How does an antibody grip a surface where acidic and basic side chains crowd around a stretch of exposed backbone and a few nonpolar patches? Every polar group it covers must give up water and needs something in return. That is the problem posed by our site on Arabidopsis thaliana chloroplastic ferredoxin-thioredoxin reductase subunit A2.

Here is the target: CDIAVKSAASVDADADLSSSTSLETEEDEKAKEKIGARVRVTVPLKVYHVVRVPEVELMGMEGFIKDYVVLWKGKKISANLPFKVQFVKEIEGRGPVKFFTHLKEDEFELIDP

And here is the starting antibody Fv: VH: QVQLQESGPGLVKPSETLSLTCTVSGFTVSSYSWHWVRQAPGKGLEWLGVIYPGGSTNYNTPFTSRLTISVDTSKNQFSLKLSSVTAADTAVYYCARKKYPAFAHWGQGTLVTVSS VL: EIVLTQSPDFQSVTPKEKVTITCRASQSVDDFLHWYQQKPDQSPKLLIKHATTLQSGIPSRFSGSGSGTDFTLTINSLEAEDAATYYCQQSDSSLWTFGQGTKLEIK

Computed backbone of the complex, before any changes:
Amino acid sequence: CDIAVKSAASVDADADLSSSTSLETEEDEKAKEKIGARVRVTVPLKVYHVVRVPEVELMGMEGFIKDYVVLWKGKKISANLPFKVQFVKEIEGRGPVKFFTHLKEDEFELIDP
Amino acid sequence: QVQLQESGPGLVKPSETLSLTCTVSGFTVSSYSWHWVRQAPGKGLEWLGVIYPGGSTNYNTPFTSRLTISVDTSKNQFSLKLSSVTAADTAVYYCARKKYPAFAHWGQGTLVTVSS
Amino acid sequence: EIVLTQSPDFQSVTPKEKVTITCRASQSVDDFLHWYQQKPDQSPKLLIKHATTLQSGIPSRFSGSGSGTDFTLTINSLEAEDAATYYCQQSDSSLWTFGQGTKLEIK
């Protein structure tokens, strides 16, 4: 009976009132104040989705916070990586190529120009 | 609800430092980002820069060597200093607050004239 | 630097007419394009955010459209109080820029 994947008790626990109707907390609003800030990645991270570049090491790369993604968009798809950060990488023959990576707060630091 | 008010000298001599203050009411200055925008007489709007929570700044390219934006938490103010001014720096200076994604809150502006 | 070029620089218009102002970006700014109105001796006033979203308190005769590089501000039935200078502004990059402005006057 309770083996069923469709257990209502498990769904009820995940559907806490605070999670669905109040996703944009005071903390979220203050994090949005950082949108536009320049950042530097402070941890080893690699990404593979950059056009014509098989692998990009992000550590030490500079970018800026493009957006802050809140988790209530119908489902919890980006649970703990709310900062969308834009980077630009110069590619020979193409010039600058823009790409994005989602990061959490402890993976970058805000920097001055 | 939020109010921004620019203050400072209306006349500054060439080569000196232009210094303006924006007094903030309704918000704790250290918790939000704050911008300066200017408009030379008869000209368009020019974004100068921003200070973010935590004190990091970003300045428009022509101003990186001359502009300082800072926060005074004890007076709930943020400020602009622009060094080595010339007549080209004559403008109305606005403080502004971004309410993501755009500038929804502006001060009334203050004219600063750079003249001998 | 992302350059925003507005067209026209100036337009003299009759009340009740439909007015269209364009803003072209030198590279894609997605929908991070905003419109402001500025009347003489006043601070700029936000009209449209994210290309198409009307700011609270702004009359419905104002609308915005476009994405990427080409954007339009439309005033469907111009009123005398709409005489002002209009600016587009992009927030796609870490360095924000404004268009040069479009001045509307009433005939």
């Amino acid at each position: 009976c309770d083996i069923a994947v469709k257990s209502a008790a498990s769904v009820d626990a995940d559907a806490d009132l605070s999670s669905s109707t109040s996703l944009e907390t005071e903390e979220d609003e203050k994090a949005k104040e950082k949108i536009g800030a320049r950042v530097r990645v402070t941890v080893p991270l690699k990404v593979y989705h950059v056009v014509r570049v098989p692998e990009v090491e992000l550590m030490g790369m500079e970018g800026f916070i493009k957006d802050y993604v809140v988790l209530w968009k119908g489902k919890k798809i980006s649970a703990n990586l709310p900062f969308k950060v834009q980077f630009v990488k110069e590619i020979e023959g193409r010039g600058p190529v823009k790409f994005f990576t989602h990061l959490k707060e402890d993976e970058f630091e805000l920097i001055d120009p | 609800q939020v109010q921004l008010q620019e203050s400072g000298p209306g006349l500054v001599k060439p080569s000196e430092t232009l210094s303006l203050t924006c007094t903030v009411s309704g918000f704790t200055v250290s918790s939000y980002s704050w911008h300066w925008v200017r408009q030379a007489p008869g000209k368009g709007l020019e974004w100068l820069g921003v200070i973010y929570p935590g004190g990091s700044t970003n300045y428009n390219t022509p101003f990186t060597s001359r502009l300082t934006i800072s926060v005074d938490t004890s007076k709930n103010q943020f400020s602009l200093k622009l060094s080595s001014v010339t007549a080209a720096d004559t403008a109305v200076y606005y403080c502004a607050r971004k309410k993501y994604p755009a500038f929804a809150h502006w001060g009334q502006g203050t004219l600063v004239t750079v003249s001998s | 630097e992302i350059v925003l070029t507005q067209s026209p620089d100036f337009q003299s218009v009759t009340p009740k007419e439909k007015v269209t102002i364009t803003c072209r970006a030198s590279q894609s700014v997605d929908d991070f394009l905003h419109w402001y109105q500025q009347k003489p001796d006043q601070s700029p006033k936000l009209l449209i955010k994210h290309a198409t979203t009307l700011q609270s308190g702004i009359p419905s005769r104002f609308s915005g459209s476009g994405s990427g590089t080409d954007f339009t501000l439309t005033i469907n039935s111009l009123e005398a109080e709409d005489a002002a200078t209009y600016y587009c502004q992009q927030s796609d990059s870490s360095l924000w820029t404004f268009g040069q402005g479009t001045k509307l006057e009433i005939k």

Residues are numbered sequentially along each chain. All structures and outcomes are computed rather than measured, so they may be mistaken. We compare each variant with the baseline, the best design so far.

## Variant 1

We begin with heavy-chain Y52W. The tyrosine, in CDR-H2, lies against target K34, G36 and A37 and hydrogen-bonds to the backbone of G36 and A37. No effect on affinity is expected, and the baseline stays.

Tryptophan gives up those bonds but spreads onto target E33, I35 and L110. The wider coverage may simply offset what is lost.

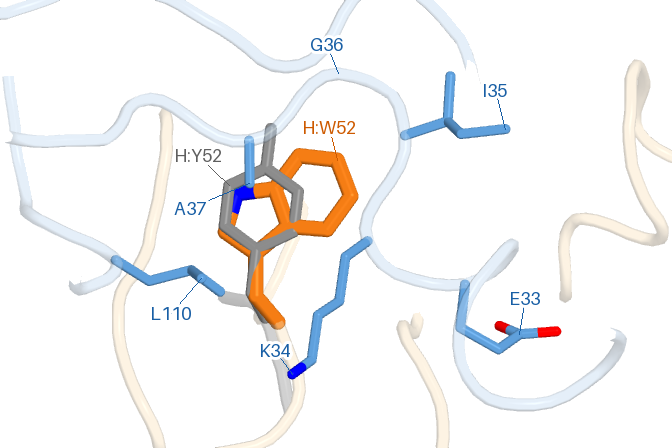
Heavy-chain Y52W, with the old side chain gray, the new one orange, and target E33 through A37 and L110 blue. Only one of the repeated predictions is pictured each time, with dashes for its possible hydrogen bonds; the text counts only contacts that most of the models share.

## Variant 2

Now take heavy-chain S31K/T57K/Y100F with light-chain F32W. Heavy-chain S31 grazes target K30 and E33, heavy-chain T57 bonds through its backbone to target D112, and heavy-chain Y100 touches target I35 and hydrogen-bonds to D67. Light-chain F32 rests on target K66.

The modelled interface binds no differently, so nothing carries forward. In a shifted pose, heavy-chain K31 pairs with target E26, while the bond to D67 disappears. Gains and losses may cancel.

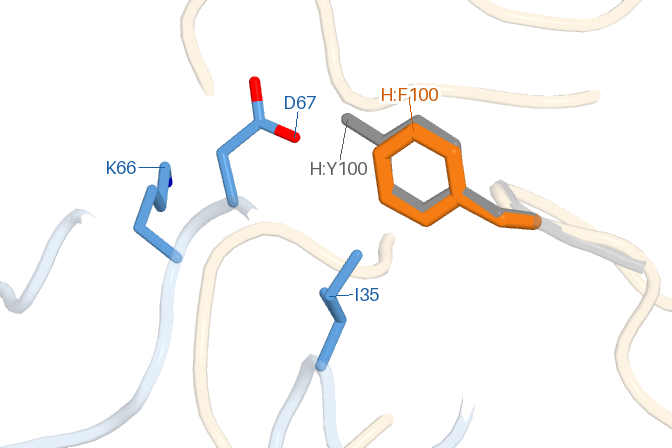
Heavy-chain Y100F near target I35, K66 and D67, with the old binder overlaid on the new pose.

## Variant 3

Next comes heavy-chain S33Y/Y52T/T57R with light-chain D92Y. Heavy-chain S33 hydrogen-bonds to target E33, while heavy-chain Y52 and T57 meet target G36 and D112, respectively. Light-chain D92 forms a salt bridge with target K66.

Predicted affinity is lower, and we keep the baseline. The antibody sits differently, with those polar bonds gone and heavy-chain T52 over at target P113. Losing several anchors probably hurts, but we cannot blame one mutation.

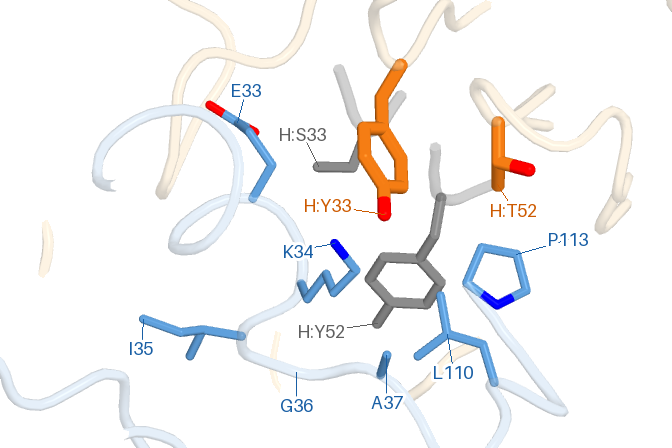
Heavy-chain S33Y/Y52T with target E33 through A37, L110 and P113.

## Variant 4

Consider heavy-chain S33K/Y52F/G55R with light-chain D92Q. This again replaces the partners of target E33, G36 and K66, plus a glycine that only skims target D112.

With these mutations, binding is predicted to weaken sharply, so the baseline stands. No reliable pose emerges, leaving us without contacts to explain the loss or divide it among the mutations.

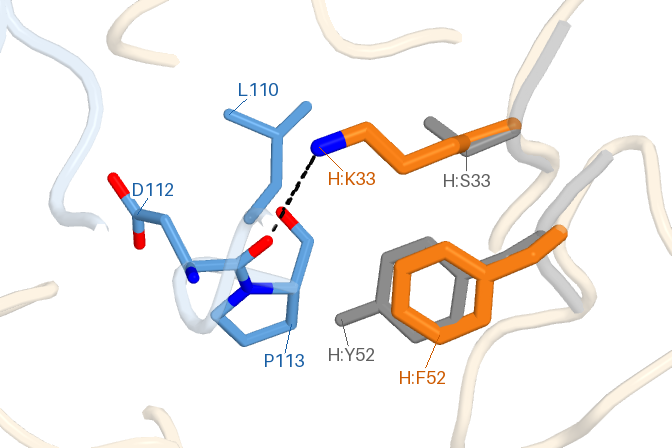
Heavy-chain S33K/Y52F with target L110, D112 and P113, the old binder overlaid on the new pose.

## Variant 5

Heavy-chain K98D reverses a charge in CDR-H3, where the lysine hydrogen-bonds to the backbone of target I35. Should we make it, recognition is expected to deteriorate severely, so lysine stays.

The complex has no dependable pose. Aspartate cannot donate a hydrogen bond to a backbone carbonyl, and it may also be repelled by nearby target E33.

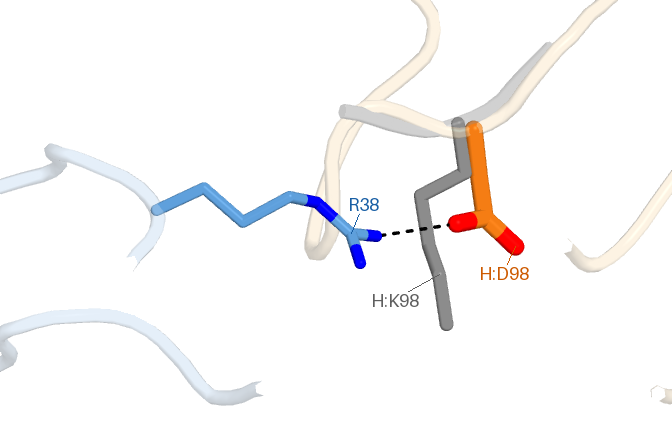
Heavy-chain K98D with target R38, the old binder overlaid on the new pose.

## Variant 6

Heavy-chain Y52F, now alone, removes the hydroxyl from the ring that bonds to the backbone of target G36 and A37. The predicted effect on affinity is beneficial, and this becomes the baseline.

Phenylalanine still covers target K34, G36 and A37, and heavy-chain N58 now bonds to the G36 backbone. Plausibly the ring supplies the useful packing, while a neighbor satisfies the backbone at less cost than a buried hydroxyl.

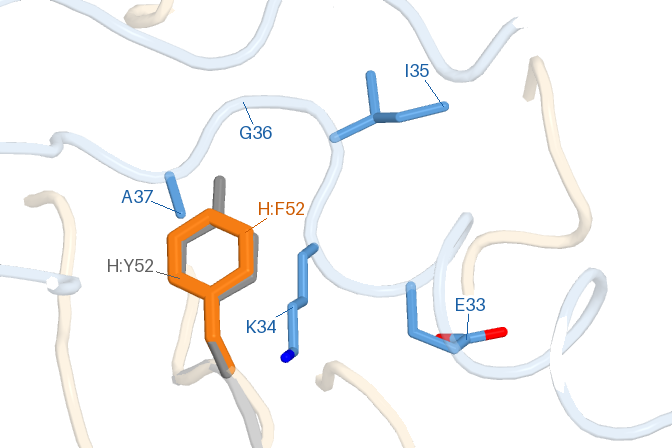
Heavy-chain Y52F against target E33 through A37, the old binder overlaid on the new pose.

## Variant 7

Light-chain F32Y adds a hydroxyl to the CDR-L1 ring resting on target K66. The modelled interface binds slightly better, and we carry the mutation forward.

Tyrosine keeps that packing and hydrogen-bonds to target D67, which may favor a polar neighbor. Light-chain D30 also gains a salt bridge to target K66, although heavy-chain T57 loses a bond to target D112.

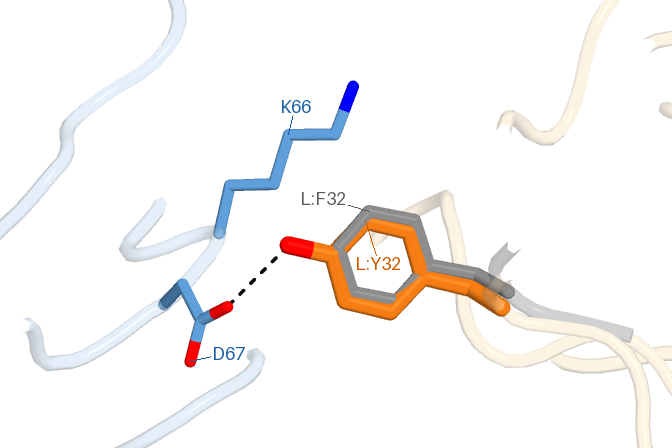
Light-chain F32Y beside target K66 and D67.

## Variant 8

Heavy-chain S31D/A104G changes a serine that brushes target E33 and an alanine with no lasting target contact. Computed affinity is similar, and the baseline holds.

Heavy-chain D31 forms a salt bridge with target K30, while the glycine stays out of contact. An ion pair at the rim may barely repay the water it displaces.

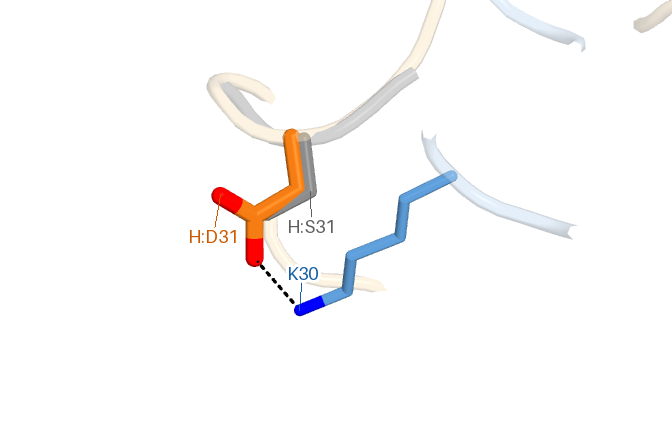
Heavy-chain S31D with target K30, the old binder overlaid on the new pose.

## Variant 9

Light-chain Y32K replaces the ring that covers target K66 and bonds to D67. When it is applied, predicted binding persists about unchanged, and we retain tyrosine.

Lysine hardly reaches target D67, and the bridge from light-chain D30 to target K66 goes. New CDR-H2 contacts with target D112 and P113 may compensate. Either way, this ring appears replaceable.

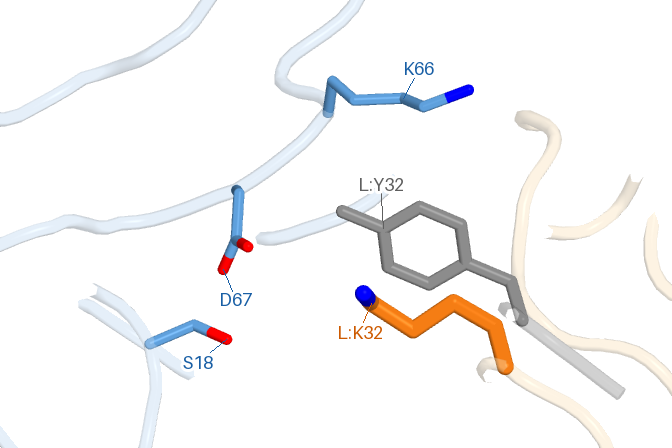
Light-chain Y32K near target S18, K66 and D67.

## Variant 10

We pair heavy-chain K98L with light-chain H50F. In this baseline the lysine bonds to the backbone of target K32, and the histidine has no stable contact. With both changes, recognition is predicted to deteriorate, so neither is kept.

Leucine only grazes target E33, phenylalanine finds no partner, and heavy-chain N58 loses its bond to target G36. Removing the lysine is the likelier cause, given variant 5, but it is not isolated here.

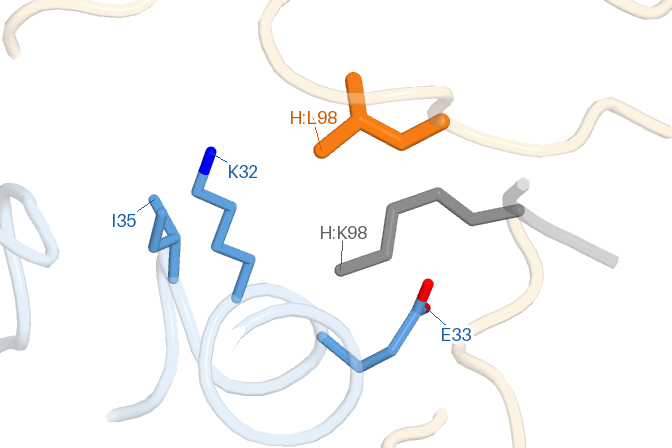
Heavy-chain K98L near target K32, E33 and I35.

## Variant 11

Heavy-chain F52Y comes with light-chain S94L. The phenylalanine covers target K34, G36 and A37, and the serine touches target F64. The expected effect on affinity is slightly detrimental, leaving the baseline in place.

Leucine reaches target R38 as well as F64. Tyrosine bonds to the target G36 backbone while heavy-chain N58 lets go of it. That fits competition between them, although the leucine could also contribute.

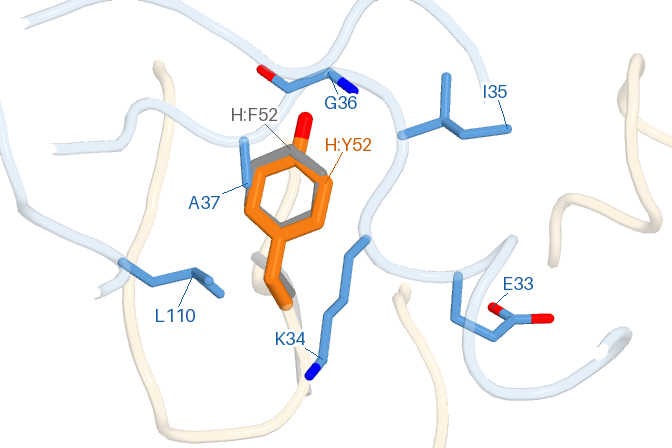
Heavy-chain F52Y with target E33 through A37 and L110.

## Variant 12

Now try heavy-chain S56K with light-chain H50S. The serine skims target L110, I111 and D112, and the histidine remains out of steady contact. The computed interface binds slightly better, and both mutations enter the baseline.

The pose shifts, with lysine lying along target L110 and I111 and pairing with D112. Light-chain S50 has no steady partner. Fuller packing at heavy-chain 56 may help, but either mutation could be responsible.

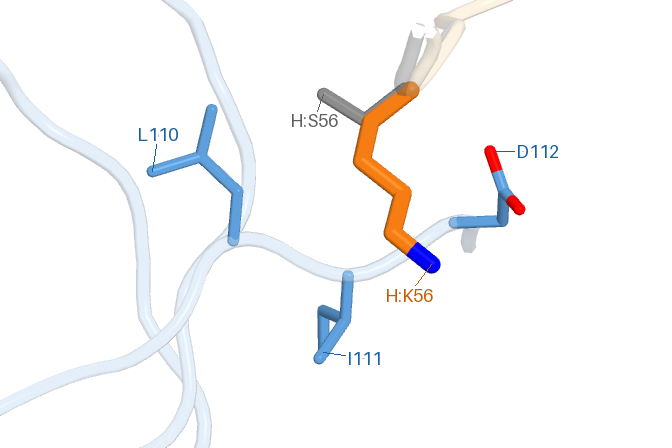
Heavy-chain S56K with target L110, I111 and D112, the old binder overlaid on the new pose.

## Variant 13

Heavy-chain Y32N shrinks a CDR-H1 residue that leans on target E33. Predicted affinity is slightly lower than the baseline's, so tyrosine remains.

Asparagine still touches target E33, so the contacts offer little explanation. Perhaps a broad ring covers the glutamate more effectively.

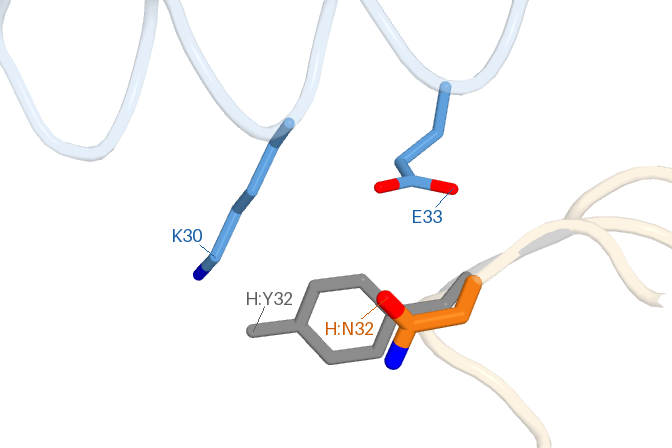
Heavy-chain Y32N near target K30 and E33.

## Variant 14

Heavy-chain K56T removes the lysine that touches target L110 and I111 and bridges to D112. On this change, modelled binding should stay much the same, and so does our baseline.

Threonine fits against the same residues without a salt bridge. We can infer that the positive charge adds little here.

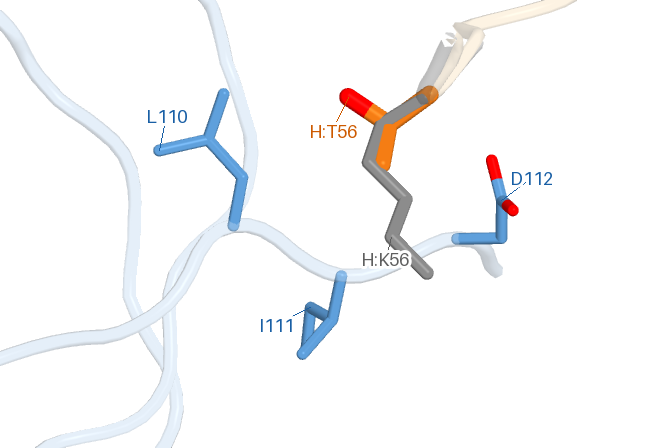
Heavy-chain K56T against target L110, I111 and D112.

## Variant 15

Here heavy-chain K56T joins light-chain S50H/S93D/S94F. The lysine pairs with target D112. Light-chain S50 has no steady partner, light-chain S93 grazes target F64, and light-chain S94 rests against it. Recognition is expected to continue unaltered, and we adopt nothing.

Light-chain F94 spans target R38 and F64, while heavy-chain K98 loses its bond to the target I35 backbone. Added packing may be balancing lost polar contacts.

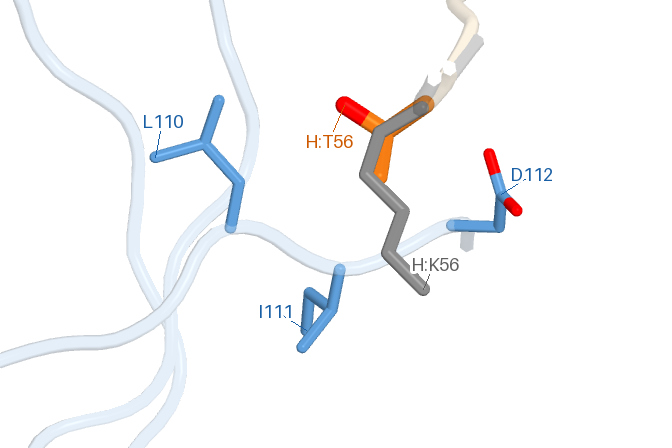
Heavy-chain K56T beside target L110, I111 and D112.

## Variant 16

Heavy-chain K56S accompanies light-chain D31N/S93D/S94F. We again replace the lysine at target D112 and the serines near target F64, along with an aspartate lacking stable contact. No effect on affinity is predicted, and the baseline is unchanged.

Heavy-chain S56 scarcely reaches the target, but light-chain F94 covers target G36, R38 and F64, and CDR-H2 gains hydrogen bonds to R38. This looks like another even trade.

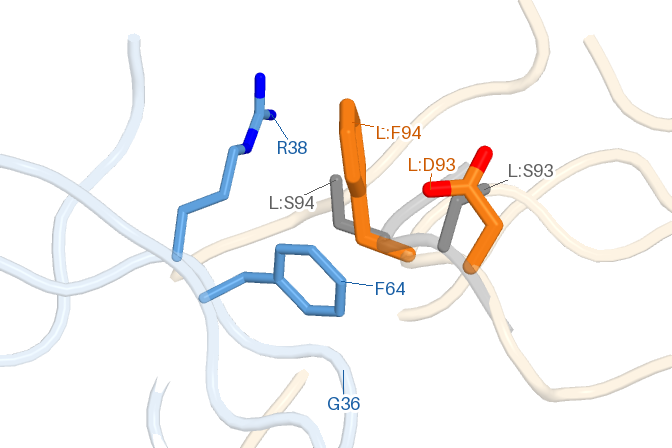
Light-chain S93D/S94F with target G36, R38 and F64.

## Variant 17

Take heavy-chain T28S/S31D/F52Y/K56S. The threonine has no steady contact, the serine brushes target E33, the phenylalanine covers target G36 and its neighbors, and the lysine pairs with target D112. Computed affinity is lower, so we keep the baseline.

Tyrosine regains its backbone bonds and aspartate pairs with target K30, but packing at heavy-chain 56 fades and light-chain Y32 loses its bond to target D67. The returning hydroxyl is a plausible contributor, given variant 6.

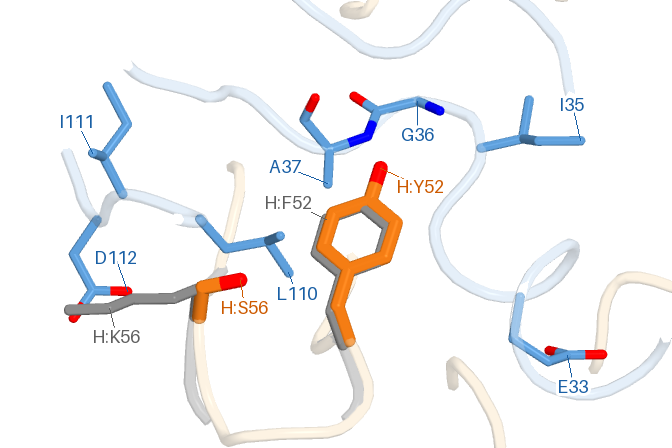
Heavy-chain F52Y/K56S with target E33, I35 through A37, and L110 through D112.

## Variant 18

Heavy-chain F52N puts a small amide in place of the ring over target K34, G36 and A37. The modelled interface binds far worse, and phenylalanine stays.

Asparagine touches only target A37, and neighboring CDR-H2 contacts with target E33 and D112 are lost. Glycine and alanine leave a flat surface, which probably needs a broad ring to cover it and seat the loop.

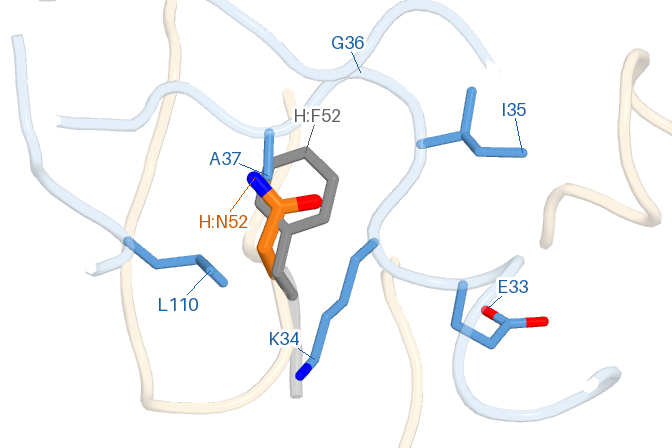
Heavy-chain F52N with target E33 through A37 and L110.

## Variant 19

Now combine heavy-chain S31D/K56V/P101N with light-chain S94F. On the heavy chain, the serine grazes target E33, the lysine lies along target L110 through D112, and the proline has no steady partner. The light-chain serine touches target F64. Predicted affinity is slightly higher, making this the baseline.

The pose shifts. Valine rests on target L110 through D112, and the new phenylalanine on target R38 and F64, while the aspartate and asparagine make only glancing contact. Heavy-chain F52 reaches target L110 and heavy-chain N58 engages target R38, though heavy-chain Y100 releases target I35 and D67. Better overall seating may explain the gain, but no single mutation earns the credit.

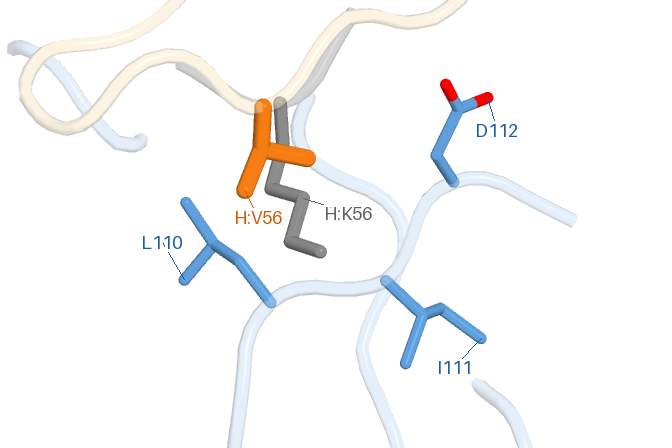
Heavy-chain K56V against target L110, I111 and D112.

## What this target wants

Variant 19 is the best design overall and is predicted to bind far better than the start. It carries heavy-chain S31D/Y52F/S56V/P101N and light-chain F32Y/H50S/S94F.

Its sequence is: VH: QVQLQESGPGLVKPSETLSLTCTVSGFTVSDYSWHWVRQAPGKGLEWLGVIFPGGVTNYNTPFTSRLTISVDTSKNQFSLKLSSVTAADTAVYYCARKKYNAFAHWGQGTLVTVSS VL: EIVLTQSPDFQSVTPKEKVTITCRASQSVDDYLHWYQQKPDQSPKLLIKSATTLQSGIPSRFSGSGSGTDFTLTINSLEAEDAATYYCQQSDSFLWTFGQGTKLEIK

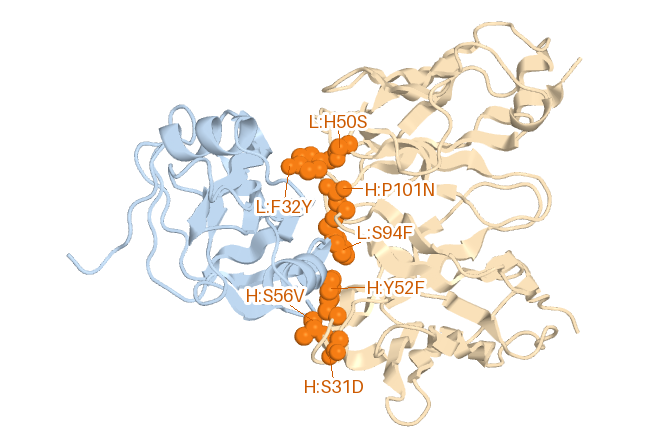
The final complex, with the target pale blue, the binder pale orange, and side chains that differ from the start as orange spheres.

Above all, the predictions favor an aromatic ring at heavy-chain 52, over target K34, G36 and A37. Phenylalanine does best, with tyrosine and tryptophan behind. They also favor keeping heavy-chain K98, a positive hydrogen-bond donor near the target backbone, and the ring of heavy-chain Y32 beside target E33. Heavy-chain S33 and R97 hold that same glutamate, and light-chain D92 pairs with target K66, though none of these three is tested alone.

Around that core there is more freedom. Light-chain 32 mildly prefers tyrosine to phenylalanine near target D67 and accepts lysine. Heavy-chain 56 can cover target L110 through D112 without a charge. Phenylalanine at light-chain 94 fits against target R38 and F64, with no benefit shown on its own.

The predictions argue against a small polar residue at heavy-chain 52, an acid at heavy-chain 98, and replacing several polar anchors together. They also caution us against assuming that an extra salt bridge or hydrogen bond will improve a design.